Engineer: The target is an HTH tetR-type domain-containing protein: MEGSRRSGERVAGRITPASGRYGGRTAAERQAERRRRLLEAGLELFGAGPGYRGTTVTALSQAAGLSTRQFYEEFRTLEDLLAELHLQVNDVAEQTVLAVLPELDDLDPIDRYTAMFRAYAAGITGDPRHTRIAFVEIIGVSPRLDEQRLARRARWVDFLCAQADAAVARGELAPRDYRLAATAFIGSINGLMHDWAVGWVEASLDQVVDELLHMLLGVLRAPAGE

The starting minibinder is: GLTENEVRTLTKIVTILFKLIMKDGDTEKNQKLFKRYLAAILKANGISDDDIAKAIKALEDSKGDADKFHAGVKKVLEDALERERNA

This is the structural model for those sequences.
Amino acid sequence: MEGSRRSGERVAGRITPASGRYGGRTAAERQAERRRRLLEAGLELFGAGPGYRGTTVTALSQAAGLSTRQFYEEFRTLEDLLAELHLQVNDVAEQTVLAVLPELDDLDPIDRYTAMFRAYAAGITGDPRHTRIAFVEIIGVSPRLDEQRLARRARWVDFLCAQADAAVARGELAPRDYRLAATAFIGSINGLMHDWAVGWVEASLDQVVDELLHMLLGVLRAPAGE
Amino acid sequence: GLTENEVRTLTKIVTILFKLIMKDGDTEKNQKLFKRYLAAILKANGISDDDIAKAIKALEDSKGDADKFHAGVKKVLEDALERERNA
Repeated sequence: MEGSRRSGERVAGRITPASGRYGGRTAAERQAERRRRLLEAGLELFGAGPGYRGTTVTALSQAAGLSTRQFYEEFRTLEDLLAELHLQVNDVAEQTVLAVLPELDDLDPIDRYTAMFRAYAAGITGDPRHTRIAFVEIIGVSPRLDEQRLARRARWVDFLCAQADAAVARGELAPRDYRLAATAFIGSINGLMHDWAVGWVEASLDQVVDELLHMLLGVLRAPAGE
Repeated sequence: GLTENEVRTLTKIVTILFKLIMKDGDTEKNQKLFKRYLAAILKANGISDDDIAKAIKALEDSKGDADKFHAGVKKVLEDALERERNA
């Protein structure tokens, strides 16, 4: 038994189930595929279907083409899956803003803030399932998810304040403490997007974006003589 | 790597951004701005420079038509996904 090797994987050339291969993929690749299917099923059921409260582990597992045992191998609870989806859908919007931000430096301030907000809006509303998870389904689930949601809002407030501070440094905005105004604006996004997504407000996406944009521009910079 | 859901979402994001930018007119200024955003967004999502060039071509071929742009960019991203799967 001694001469066979000390390697990680040299076991006499045999094929074993413990090698981590199945259908030509490693165990890690199979796990990633299971997680992907579960997240996609959650995105559909939470974001376009009965919603988080109307979804069971059994129904989600079946939609993913997996067993409930396979669900529990990846997630401890349905709430854990919602928590991950919430992070992912918000990360898409954040990544979209960050991607365009370097392209805004040569714009006038009003055009720059307009373009930045339009990128955010496209990122969070591009997939209506993302919008529903971000603004509707996350509400009132648990203290943990309340903290996660509010932490994301705080990051957006910090981001908006950083943009205002940079604009002050460039001479585009008057020096002032923008934190309260930024907090109010971020709150208005959450309120309007929620009411729009649940159908309490009948409006096109364009109308929603225009209204929030007017509020943003008023918060950061009020034109003289309005 | 890209997934089918990521391709679908990315296609929708850039299409909505196109509509939001072009709502006041398909001007040379707005086209130039959107080209810069499209390239930046696709690059941030791991799309190759060659496929970004194809997406820019689809934008140019759309001539301001959002449905044509959507169909063109969708095809570019679906083809990219297929190449990644076969690699």

Analyst: All structures and outcomes here come from comparing computed models, not from measurement.

Engineer: Does the binder swap Y37D enhance affinity, reduce it, or leave it alone?

Analyst: It is predicted to reduce it greatly. Tyr37, on the binder's second helix, rests against the target's Val100, Glu103, Leu104 and Ala115. With aspartate, no reliable bound arrangement emerges. Losing the ring probably uncovers this largely nonpolar patch, and the new negative charge may repel Glu103.

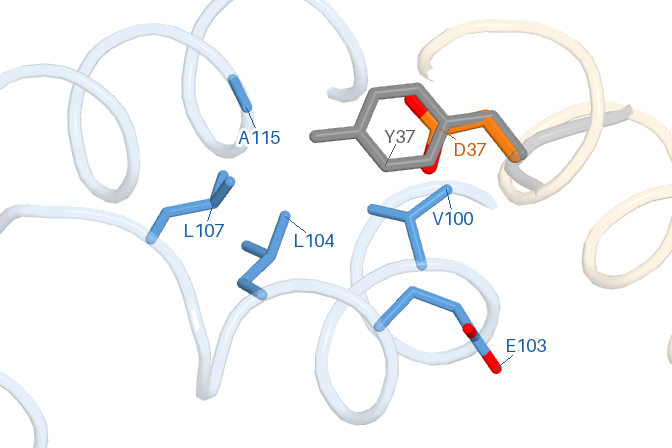
Y37D overlaid on the earlier pose, with the old side chain gray, the new one orange, and target Val100, Glu103, Leu104 and Ala115 blue. The close-ups each come from a single predicted structure, whose polar contacts are dashed; the discussion ignores those that don't recur across predictions.

Engineer: How does the A40I mutant bind compared with the current lead, our starting design?

Analyst: Far more weakly, by prediction. Binder Ala40, also on helix 2, only grazes target Ala99 and Glu103, and isoleucine leaves the binder's placement uncertain. There may be too little room for a branched side chain.

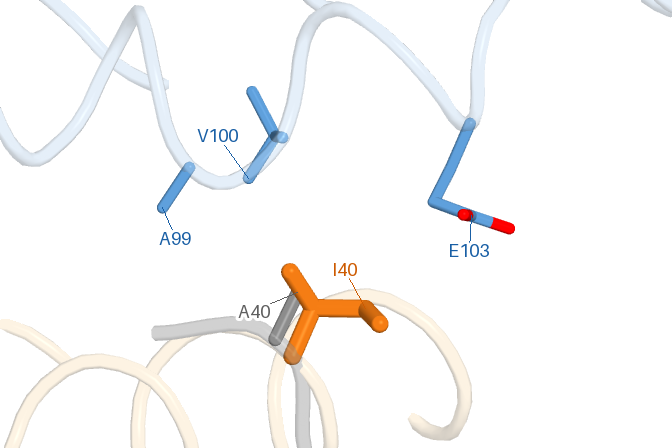
A40I beside target Ala99, Val100 and Glu103.

Engineer: Is binding diminished in the T9I mutant?

Analyst: Yes, predicted binding is diminished. Thr9, on the binder's first helix, hydrogen-bonds to target Asp127. Isoleucine instead leans on Asp127 and target His130, while binder Thr3 loses touch with target Arg36. Giving a carboxylate a hydrocarbon neighbour in place of a hydrogen-bond partner seems a poor trade.

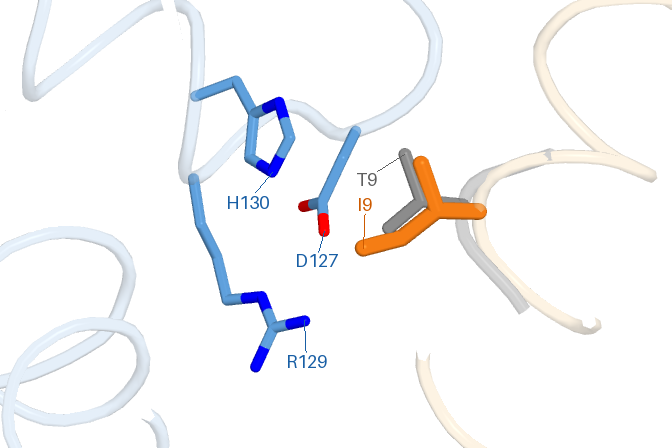
T9I near target Asp127, Arg129 and His130.

Engineer: What's the verdict on K29N?

Analyst: Unfavourable, with weaker modelled binding. Lys29 on binder helix 2 forms a salt bridge with target Asp111. Asparagine, shorter and uncharged, finds no lasting contact, so the missing charge pair is the likely cost.

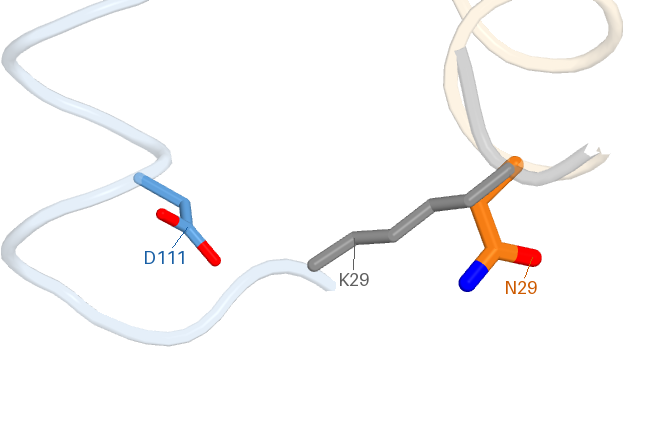
K29N with target Asp111.

Engineer: Is T9H likely to harm binding?

Analyst: No, it is predicted to be highly beneficial, and this mutant becomes the current lead. In place of threonine's hydrogen bond, histidine nestles against target Gly126, Asp127 and His130. Its ring can pack while still offering polar atoms, which may suit this partly charged site. The gain comes even though binder Thr3 and Asn5 stop packing against target Arg36 and Glu40, respectively. Binder Arg8 also no longer sits close to target Arg129, perhaps easing repulsion.

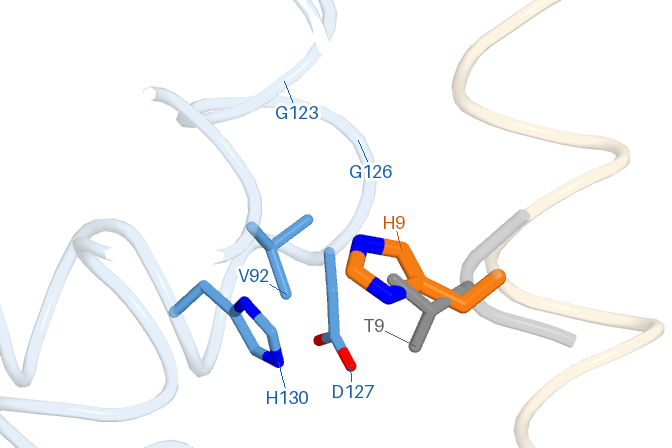
T9H among target Gly126, Asp127 and His130.

Engineer: After adding A40Y to that lead, does it bind more or less avidly?

Analyst: Much less avidly, the prediction suggests. Alanine sits at the very edge of contact with target Ala99 and Glu103, and tyrosine yields no trustworthy complex. As with isoleucine, crowding is a plausible cause.

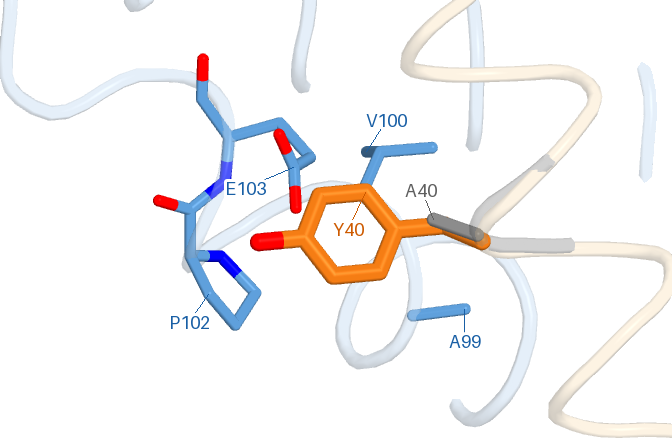
A40Y overlaid on the earlier pose, near target Ala99, Val100, Pro102 and Glu103.

Engineer: How would you classify R36K for affinity?

Analyst: Strongly affinity-reducing in the models. Arg36 on binder helix 2 forms salt bridges with target Glu103 and Asp106 and hydrogen-bonds to the Glu103 backbone. Lysine scarcely reaches Glu103. Binder His9 also loses contact with target Gly126, as does binder Lys23 with target Asp206. Charge alone seems insufficient here: arginine's longer reach and broad guanidinium group can engage several acceptors at once.

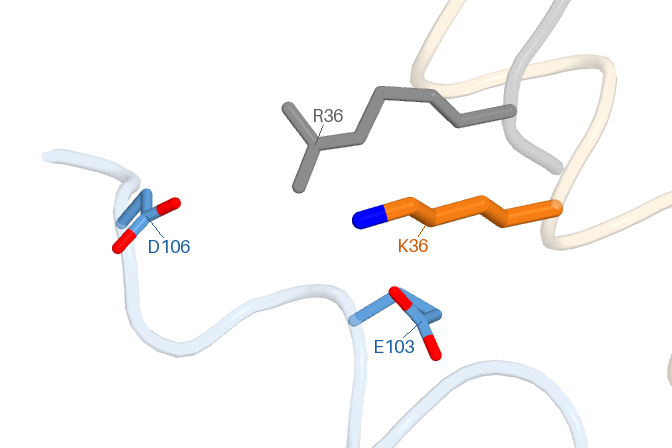
R36K with target Glu103 and Asp106.

Engineer: Describe how Y37R binds relative to the current lead.

Analyst: It is expected to bind far more weakly. Tyrosine's fit against target Val100, Glu103, Leu104 and Ala115 gives way to an uncertain complex. Arginine could in principle pair with Glu103, but both charges tried here fare badly, suggesting that the patch prefers an uncharged ring.

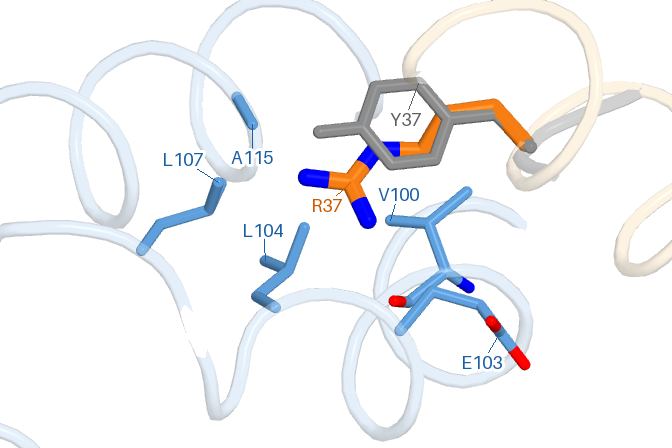
Y37R overlaid on the earlier pose, among target Val100, Glu103, Leu104 and Ala115.

Engineer: Does I13W diminish binding?

Analyst: Yes, sharply, according to the prediction. Ile13 on binder helix 1 lies against target Ala122 and Gly123, whose small size lets a helix approach closely. With tryptophan, the binder cannot be placed dependably, probably because the large ring obstructs that approach.

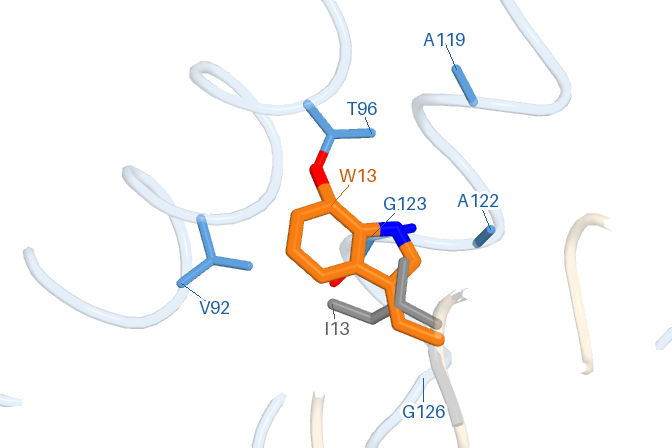
I13W near target Ala119, Ala122, Gly123 and Gly126.

Engineer: And the verdict on H9S?

Analyst: Very unfavourable, with much weaker computed binding. Histidine covers target Gly126, Asp127 and His130, whereas serine merely brushes Asp127 and His130. Binder Asn5 and Leu17 gain some packing, but binder Lys23 leaves target Asp206 and binder Arg8 again approaches target Arg129. Serine is polar, but apparently too small to replace the ring.

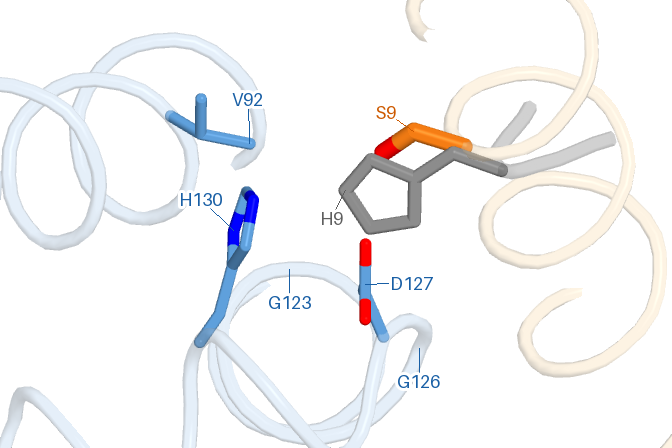
H9S beside target Gly126, Asp127 and His130.

Engineer: Is I16F likely to be harmful?

Analyst: Yes, a loss of affinity is predicted. Ile16 on binder helix 1 meets target Ala122 and Gly126. Phenylalanine keeps those and reaches target Ala121 and Leu205, while binder Lys12 gains a salt bridge to target Asp127 but nears the like-charged target Arg129. Meanwhile, binder His9 loses Gly126 and Asp127, and binder Lys23 loses target Asp206. The extra local packing may come at the expense of more useful contacts.

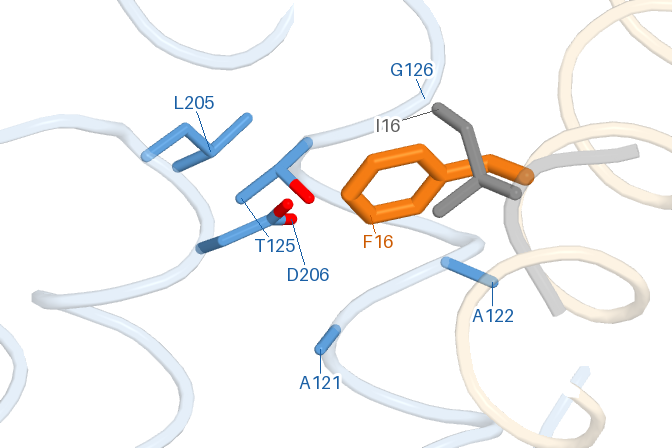
I16F among target Ala121, Ala122, Gly126 and Leu205.

Engineer: After I41P, is binding more or less avid?

Analyst: Far less avid, as modelled. Ile41 on binder helix 2 sits against target Thr96 and Val100, and the proline mutant has no convincing bound position. Proline lacks the backbone hydrogen-bond donor that a helix uses, so it may distort the helix as well as remove packing.

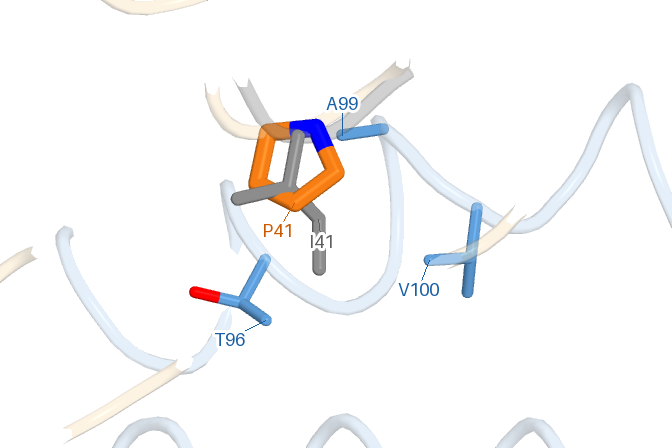
I41P overlaid on the earlier pose, near target Thr96, Ala99 and Val100.

Engineer: Classify A40I, this time with the binder's His9 in place.

Analyst: Again, it is predicted to be strongly affinity-reducing. Replacing alanine's glancing contact with target Ala99 and Glu103 leaves the complex poorly defined. The improvement on helix 1 does not seem to offset the presumed crowding on helix 2.

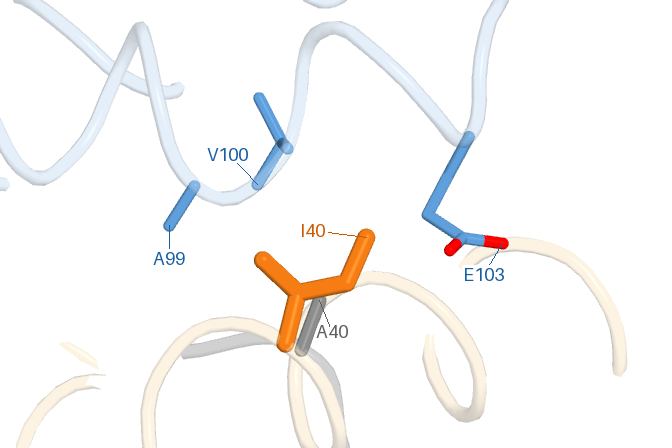
A40I overlaid on the earlier pose, beside target Ala99, Val100 and Glu103.

Engineer: How does L17E compare with the current lead?

Analyst: Its computed binding is much weaker. Leu17 on binder helix 1 lies along target Arg118. Glutamate touches target Ala122 instead, forming no salt bridge with the arginine. The binder shifts, its His9 losing target Gly126 and Asp127 and its Ile16 losing Gly126. This position probably needs nonpolar packing, despite the positive charge nearby.

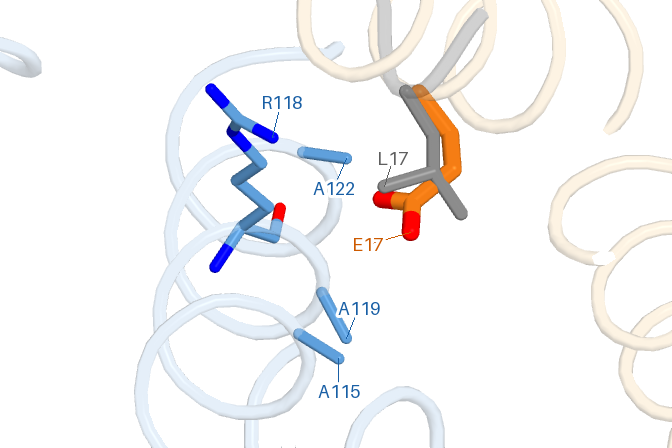
L17E near target Ala115, Arg118, Ala119 and Ala122.

Engineer: Is binding diminished by H9L?

Analyst: Yes, a large drop is predicted. Leucine keeps histidine's contacts with target Gly126, Asp127 and His130 and adds target Val92, so the contacts alone don't explain it. Taken with isoleucine, threonine and serine, it suggests that the site rewards histidine's combination of flat shape and polarity.

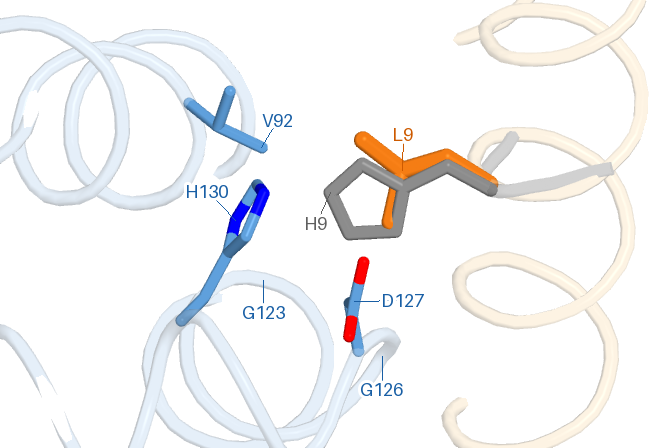
H9L among target Val92, Gly126, Asp127 and His130.

Engineer: What's the verdict on K12Q?

Analyst: Favourable: predicted binding improves, and this mutant becomes the current lead. On binder helix 1, glutamine rests against target Gly126 just as lysine does. Binder Arg36 gains packing against target Glu103, while binder Ile16 loses Gly126. These changes offer no clear explanation, though removing a positive charge in the vicinity of target Arg129 might help.

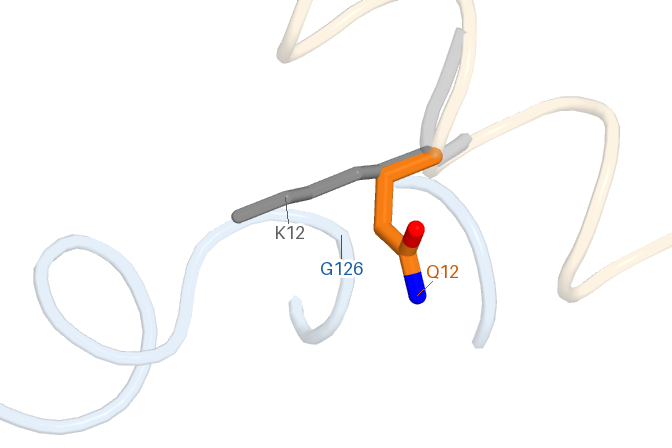
K12Q beside target Gly126.

Engineer: Which design comes out best overall?

Analyst: The one carrying T9H and K12Q, which has a confidently modelled interface and is predicted to bind far better than the start: GLTENEVRHLTQIVTILFKLIMKDGDTEKNQKLFKRYLAAILKANGISDDDIAKAIKALEDSKGDADKFHAGVKKVLEDALERERNA

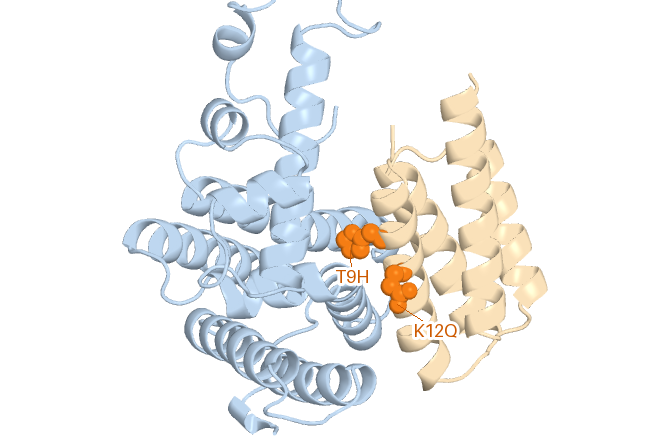
The whole final complex, with the target pale blue, the binder pale orange, and the binder's His9 and Gln12 side chains as orange spheres.

Engineer: So what does this target want from a binder?

Analyst: The predictions favour closely fitted nonpolar side chains flanked by specific polar contacts. On binder helix 1, that means His9 against target Gly126, Asp127 and His130, with neutral Gln12 alongside. Binder Ile13, Ile16 and Leu17 supply medium-sized aliphatic packing over target Arg118, Ala122, Gly123 and Leu205. The binder's Leu20, Lys23 and Asp24 also make contacts, but no swap tests their importance.

On binder helix 2, the models favour aromatic Tyr37 over target Val100, Leu104 and Ala115, and Ile41 against target Thr96 and Val100. They also prefer binder Lys29 for target Asp111, binder Arg36 for target Glu103 and Asp106, and a small alanine at binder position 40.

The binder changes they disfavour are extra bulk at 13, 16 or 40, an acid at 17, either charge at 37, and proline at 41. Serine or aliphatic residues at 9 also fare poorly, as do swaps that give up the salt bridges at 29 or 36, even when lysine at 36 preserves the charge.